Mutating a minibinder against a SET domain methyltransferase

This site on a SET domain-containing protein-lysine N-methyltransferase poses a problem of mixed chemistry. Aromatic and aliphatic side chains lie among acidic ones, so a binder has to cover greasy surface without burying charges that have no partner. The binder here has 66 residues and faces the site with its first and third helices.

Target sequence: MPIKELVYLKETPGMGLGIFAVRDIEKDEVIAEFHGPRIRIENMEGIPHEVWDHLFNVDICDYIIAREPAVRTNHSCDPNAGIVKDVFLAAMRNIKKDEEVTFDYSVVTVDDWQMECRCGSPQCRKIIGNYAGLPDDIKRKYKNYTPGWIKGAQNTQ

Starting binder: MTRREFIREAIRARARSLIREHFRRSGSDVLGLTLEEYEELFEAVRDDDELFFREIFRIVRAVREQ

This is the structural model for those sequences.
Amino acid sequence: MPIKELVYLKETPGMGLGIFAVRDIEKDEVIAEFHGPRIRIENMEGIPHEVWDHLFNVDICDYIIAREPAVRTNHSCDPNAGIVKDVFLAAMRNIKKDEEVTFDYSVVTVDDWQMECRCGSPQCRKIIGNYAGLPDDIKRKYKNYTPGWIKGAQNTQ
Amino acid sequence: MTRREFIREAIRARARSLIREHFRRSGSDVLGLTLEEYEELFEAVRDDDELFFREIFRIVRAVREQ
């Protein structure tokens, strides 16, 4: 049976579509699942242009071509949700009805790269990068809300 | 940053890592280009989504088939 999703889609200023709580969500509730066809990076030649921003890492070279609503989860440097069991979006704290649901994209990022971040949070790191580069206090905050695969993969960086 | 921007940079970084690993392991070129030439290609295509993904995925396939 599919997970009952606790979010609706809405346009955000400057970040495109986002997902928003349909009701109050308690800490540790599963909010949505990243689900869809699985694909390895070496098999992506020729995939349709419209699914390029649907890719969600489930291992270092493995992706899900994810569907709505989870695929529309935006990044925040001060998120209210995280990733459990590699594919589930779960609340890190209580979330109010109509609050945007976000996760920190660094928790699914292995490779050495950096990007300018404009998430707007007072805690915004301004430049975001991979999981290994997160400050230790942030990694502790995300302890139970980080995919298992990324902790093993960071040793190769 | 938008999700599209994130995916572009994440895929670019993954491809770059795979190509660097290939050169470290084998020392052989890929599709007739050196590592430095791949670094230049990645920069040249970074702002054109269609060209970026088409070239990146073609290169990654070639690396993984070796």

All structures and effects described here come from comparing computed predictions, and none is measured. Every mutation is in the binder, and each mutant is built from and compared with the reference, the best design up to that point.

1. How does the mutant with I11Y in helix 1 and E50I in helix 3 compare with the start? Result: It ranks worse. I11 rests on target Y63, and tyrosine also reaches target I41, M44 and L55, while I50 meets target H49. However, binder I7 and L18 lose their contacts with target L55 and C61, respectively. The bulky ring may crowd this hydrophobic patch, though E50I could also contribute.

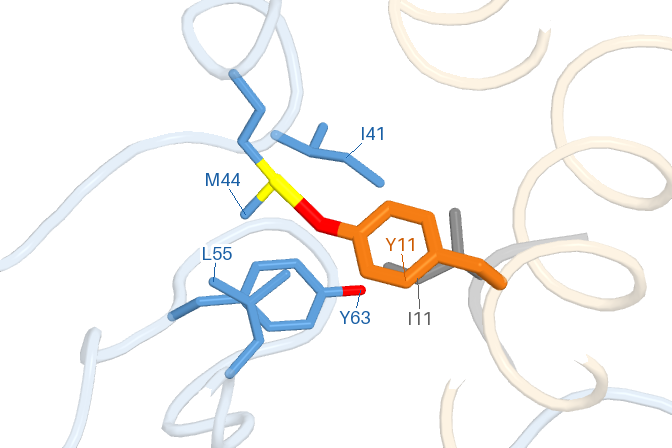
I11Y beside target I41, M44, L55 and Y63, with the old side chain gray, the new one orange and target residues blue. Here and below, any dashes link polar atoms that lie close in one sampled model; the text counts only contacts that most of the models share.

2. What happens with F6S in helix 1 and V60Q in helix 3? Result: Computed binding goes down sharply, and the binder cannot be placed reliably. In the reference, F6 lies against target Y105 and W113, and V60 against target I41 and E42. Both mutations trade a hydrophobic side chain for a polar one, so either could be responsible.

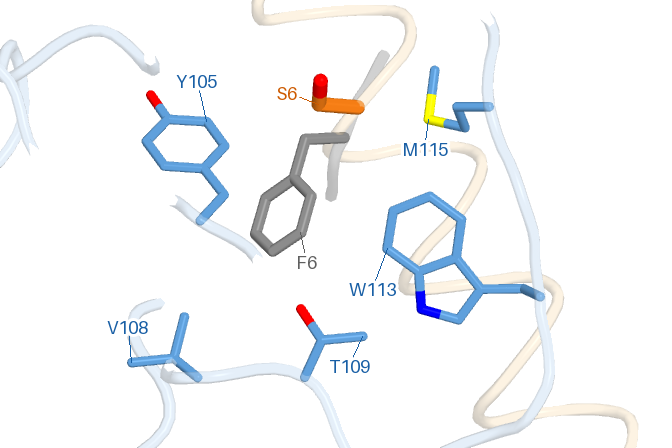
F6S laid onto the reference pose, near target Y105, W113 and M115.

3. What is the effect of R3K with A10F, both in helix 1? Result: The mutant ranks far worse. R3 hydrogen-bonds to the backbone of target D53, L55 and V71, whereas lysine keeps only the L55 bond among these. F10 presses on target D111 and W113, the pose shifts, and binder I11 leaves target Y63. Losing arginine's branched hydrogen-bond donor and adding a large ring are both plausible causes.

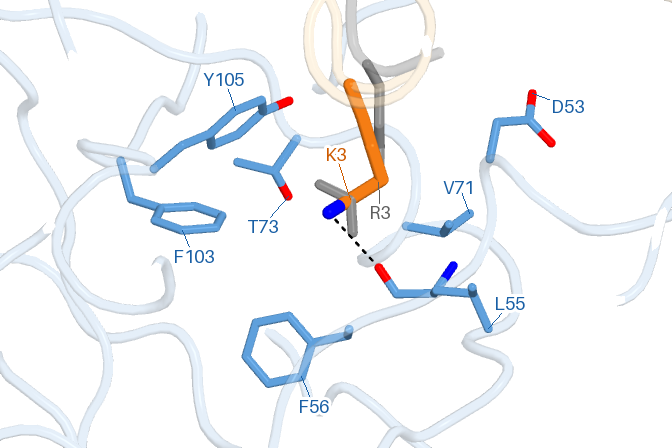
R3K among target D53, L55, V71 and Y105.

4. Where do R14M in helix 1 and E50P in helix 3 leave the design? Result: Predicted affinity is much lower, with no dependable pose. R14 lies along target I41 and I60 and forms a salt bridge with target D111. Methionine can mimic its greasy stem but not its charge. Proline may also disturb helix 3, so the cause remains open.

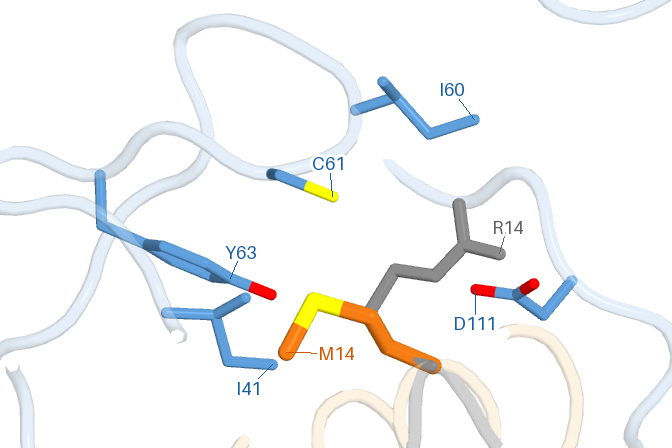
R14M laid onto the reference pose, near target I41, I60 and D111.

5. How do the neighboring mutations A13K and R14W fare? Result: They underperform badly in silico, and the binder's position becomes uncertain. A13 sits against target D111 and W113, where a long lysine may not fit. Tryptophan at 14 adds bulk and cannot form the salt bridge to target D111.

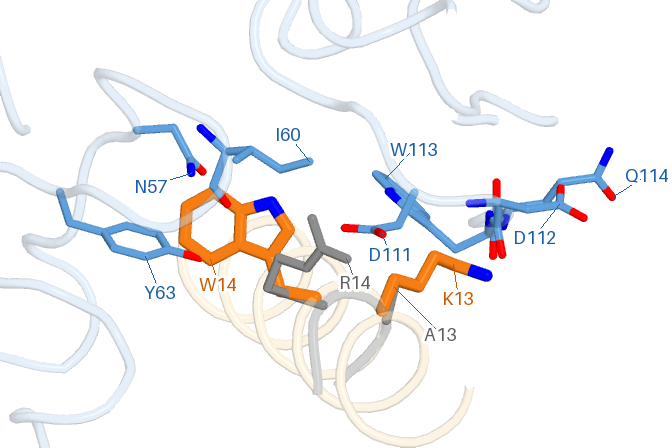
R14W and A13K laid onto the reference pose, near target I60, D111 and W113.

6. What follows from R14V together with R61Q in helix 3? Result: The mutant is predicted to bind far worse and has no reliable pose. It removes the charges that pair with target D111 and E45. Methionine, tryptophan and valine at 14 all accompany large losses, which suggests that arginine matters there, although each comes with a second mutation.

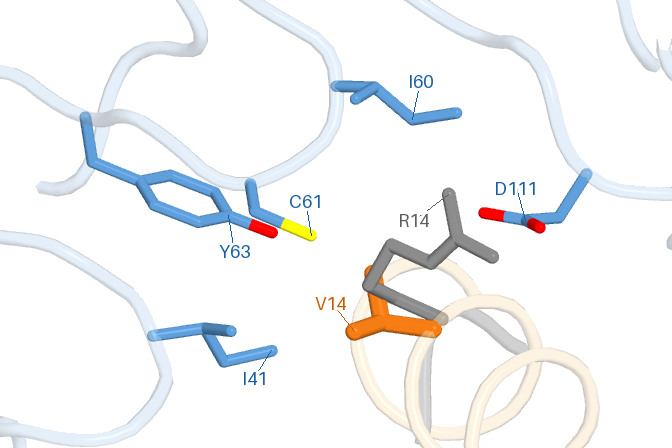
R14V laid onto the reference pose, near target I41, I60 and D111.

7. How does I11V combine with F53I in helix 3? Result: The ranking is about the same, so the reference stays. Valine still touches target Y63. Isoleucine keeps phenylalanine's contact with target W52 and adds target E45 and H49, suggesting that binder position 53 does not need an aromatic ring.

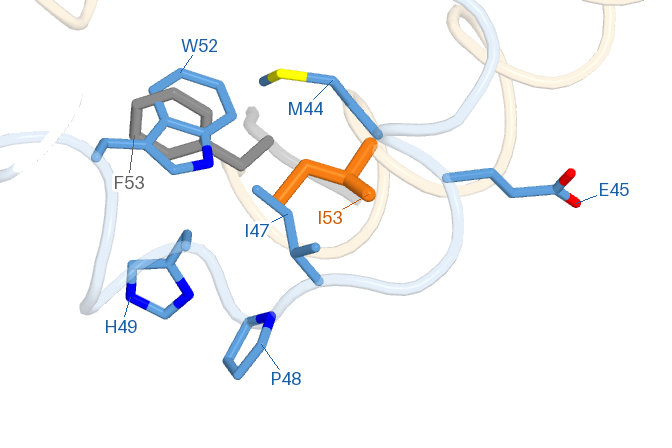
F53I beside target E45, H49 and W52.

8. What if I11V is paired with M1L at the binder's N-terminus? Result: Computed binding hardly moves. Leucine covers the same target residues as methionine, namely H75, Y105, M115 and I128, and V11 again meets target Y63. These conservative swaps seem to preserve the hydrophobic fit.

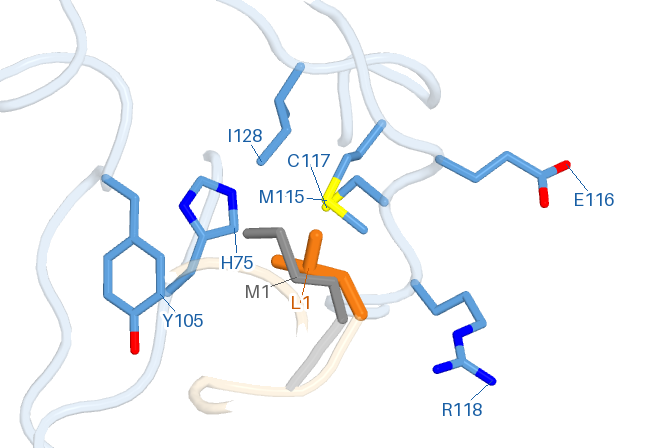
M1L beside target H75, Y105, M115 and I128.

9. What do E50R and R61K do in helix 3? Result: Predicted affinity is essentially unchanged. E50 only grazes target W52, while arginine lies against both H49 and W52 of the target, with no net benefit. K61 keeps the salt bridge to target E45, so either basic residue appears able to serve there.

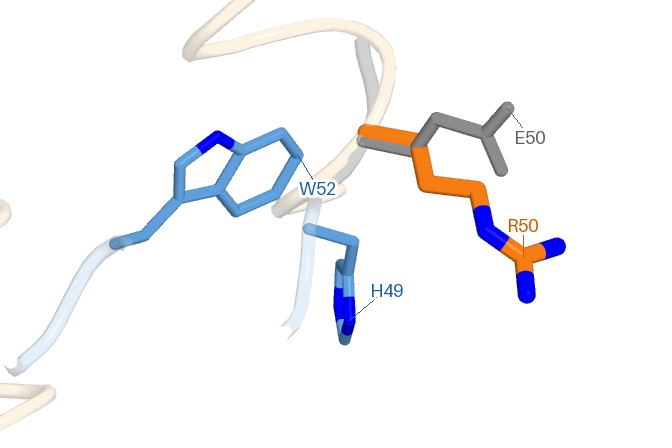
E50R beside target H49 and W52.

10. How does I11L with F53R compare? Result: It outperforms the reference in silico and replaces it. Leucine extends the contact from target Y63 to W52 and L55, perhaps filling the patch better than isoleucine or valine without tyrosine's bulk. R53 keeps the contact with target W52, adds target E45, P48 and H49, and hydrogen-bonds to the E45 backbone. Arginine's long stem and polar tip plausibly suit this mixed surface, but neither mutation can be credited alone.

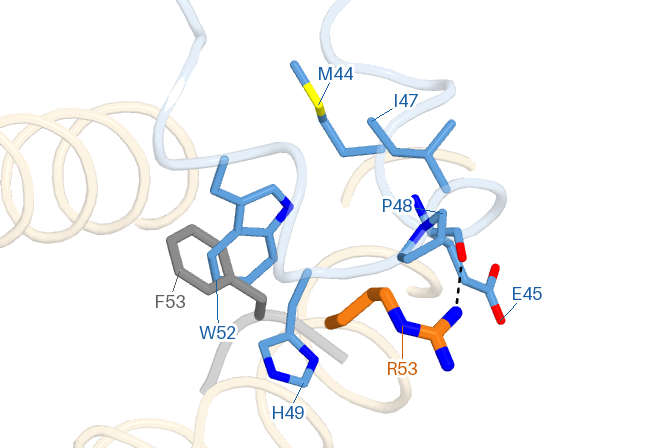
F53R beside target E45, P48, H49 and W52.

11. What comes of A15Q in helix 1 with R61K? Result: The mutant ranks far worse, and no pose can be trusted. A15 only brushes target I41. Because R61K is tolerated in mutant 9, suspicion falls on glutamine, which may be too large or polar for this spot. The reference has since changed, however, so that comparison is imperfect.

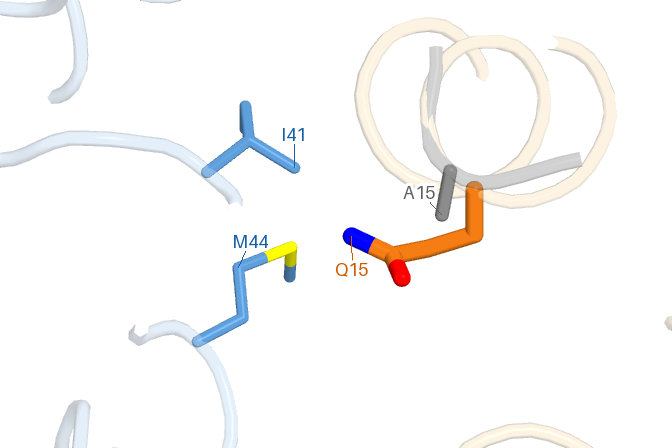
A15Q near target I41 and M44.

12. What is the outcome of S17N and L18F in helix 1? Result: Computed binding goes down steeply. Serine's hydrogen bond to target D111 disappears, leaving asparagine only loosely near it. L18 rests on target I41 and C61, whereas phenylalanine merely skims target E42 and N43. Binder L11 also loses target Y63, so the larger side chains seem to unseat this part of the helix.

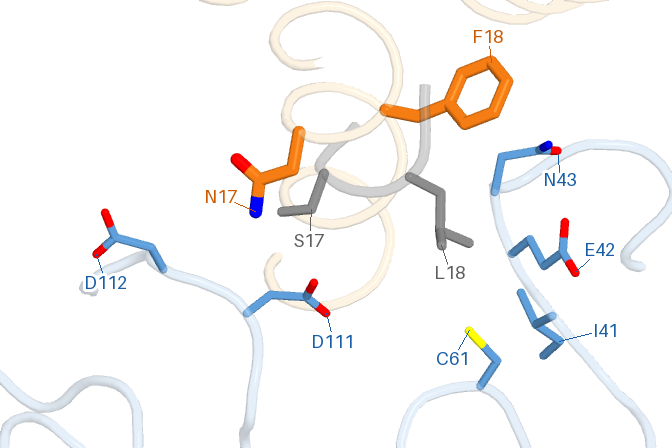
L18F and S17N near target I41, E42, N43, C61 and D111.

13. How does the design respond to A13S in helix 1 and F57I in helix 3? Result: It is predicted to bind much worse. Serine keeps alanine's contacts with target D111 and W113. F57 spans target I41, M44, E45 and W52, but isoleucine gives up I41 and W52 while picking up target E42. The missing ring is the more visible change, though a cost from serine's hydroxyl cannot be excluded.

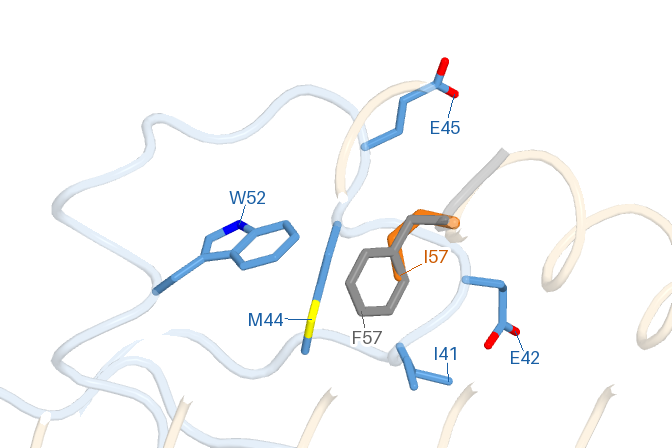
F57I among target I41, E42, M44, E45 and W52.

14. What about R54H and F57L, both in helix 3? Result: This mutant ranks worse. Binder position 54 makes only marginal contact with target E45 before and after. Leucine at 57 retains target I41, M44 and E45 but misses W52, which suggests that it is an incomplete substitute for the ring.

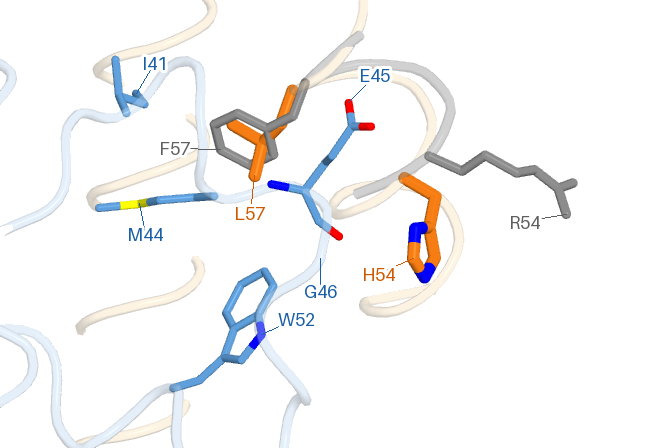
F57L and R54H near target I41, M44, E45 and W52.

15. What changes with D49P and R64M in helix 3? Result: Predicted affinity is higher, and the mutant becomes the reference. P49 keeps aspartate's contact with target H49 but not W52. M64 still touches target E42, losing the salt bridge to it and the contact with target C61, but it removes a positive charge close to target R40. Relief of that repulsion may help, as may a rigid proline near the start of the helix. Their shares cannot be separated.

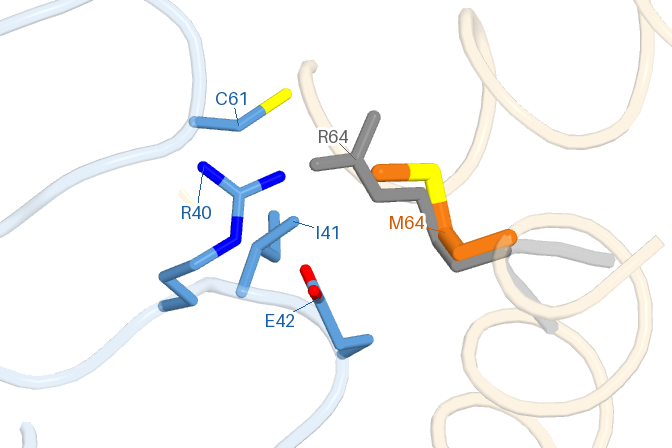
R64M beside target R40, E42 and C61.

16. How do E9K and S26R in helix 1 perform? Result: The mutant is level with the reference, which stays. Lysine lies on target W113 and M115 as glutamate does, and adds a hydrogen bond to the backbone of target Q114. Position 26 has no persistent target contact in either form. At position 9, the side chain's stem may matter more than its charge.

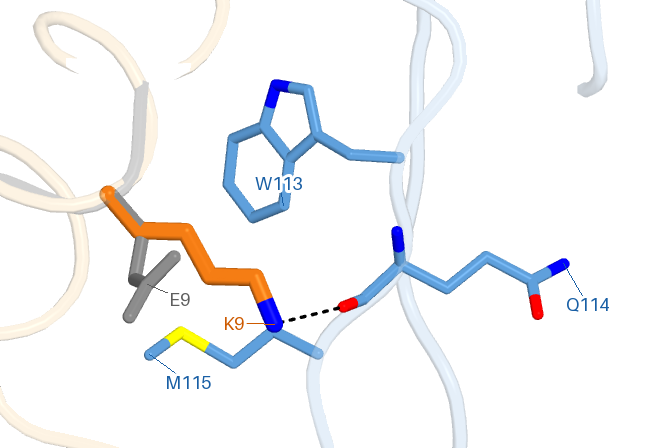
E9K beside target W113, Q114 and M115.

17. What is the effect of R8S and S17R in helix 1? Result: Computed binding goes down heavily, and the pose is unresolved. In the reference, R8 hydrogen-bonds to the backbone of target H49 and pairs with target D53, a role serine is too short and uncharged to fill. Arginine at 17 could complement target D111 in charge, yet may be too large to replace serine there.

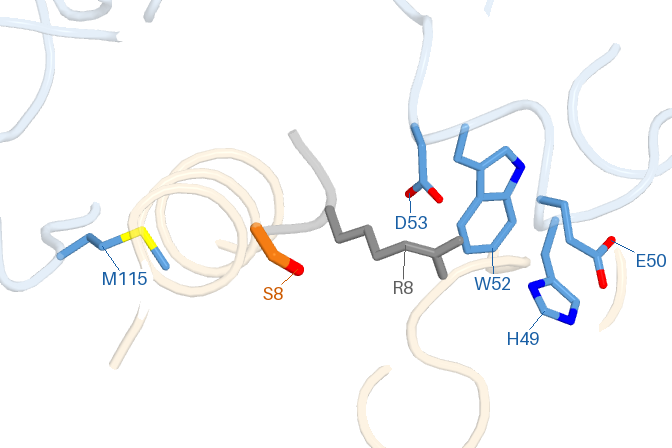
R8S laid onto the reference pose, near target H49, W52 and D53.

18. How does F6Y fare with F57H? Result: The pair underperforms the reference by a wide margin in silico. Y6 stays on target Y105 and W113 and gains a hydrogen bond to target T109. H57 hydrogen-bonds to target E45 but abandons I41, M44 and W52, and binder R8 loses its bonds to target H49 and D53. The new hydrogen bonds apparently fail to repay these losses, although F6Y may carry its own cost.

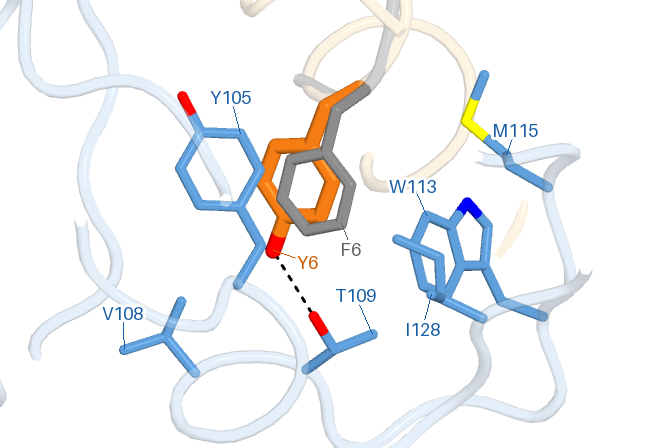
F6Y beside target Y105, T109 and W113.

19. What do R3M and F57V produce? Result: Predicted affinity is far lower. Methionine touches target F56 and Y105 but loses arginine's hydrogen bond to the target V71 backbone, even as it removes a charge near target R72. V57 no longer reaches target I41. Both changes echo earlier losses at these positions, and neither is isolated.

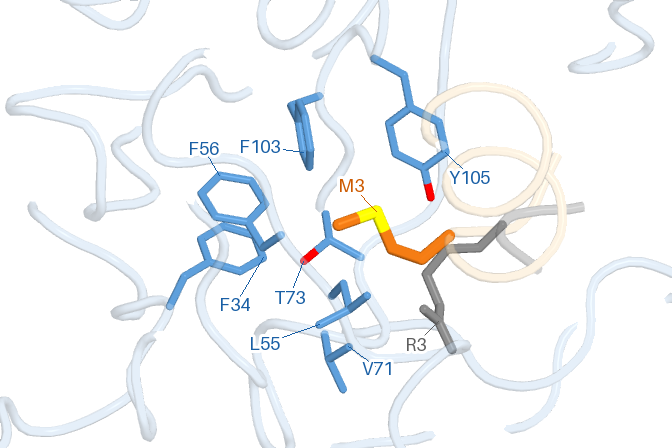
R3M among target F56, V71 and Y105.

The best design overall is mutant 15, which carries I11L, D49P, F53R and R64M. It ranks far better than the start and has a confidently predicted interface.

Final binder: MTRREFIREALRARARSLIREHFRRSGSDVLGLTLEEYEELFEAVRDDPELFRREIFRIVRAVMEQ

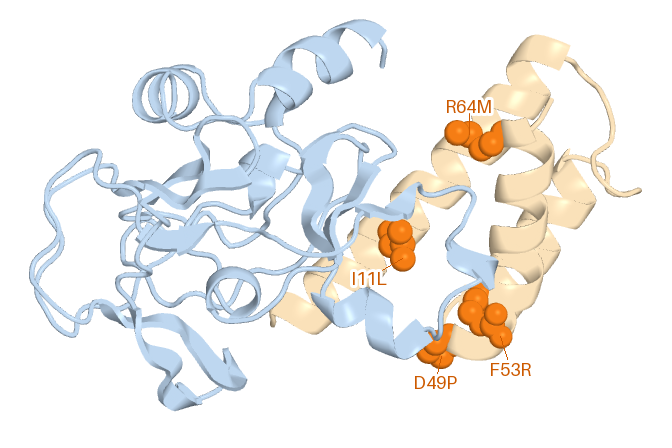
The final complex, with the target pale blue, the binder pale orange and the side chains that differ from the start shown as orange spheres.

What does this target want from a binder? Because the mutations come in pairs, preferences at single positions are inferences. The predictions favor a hydrophobic center, with leucine at binder position 11 and phenylalanine at 57 covering target I41, M44 and W52, and the leucine also reaching target L55 and Y63. They favor keeping binder F6 against target Y105 and W113, and binder L18 against target I41 and C61.

Around these contacts, the predictions favor arginines: at binder position 3 for the target V71 backbone, at 8 for target D53, at 14 for target D111, and at 53 for target W52 and the E45 backbone. Small residues are favored at binder positions 10, 13, 15 and 17, with serine at 17 bonding to target D111. Proline at 49 and an uncharged methionine at 64 are favored together, while binder positions 1, 9 and 26 tolerate the substitutions tried.

The predictions argue against replacing binder R3, R8 or R14, putting a smaller or more polar residue in place of F57, and adding bulk where helix 1 lies close to the target. Extra contacts or hydrogen bonds alone are no guarantee of better predicted binding.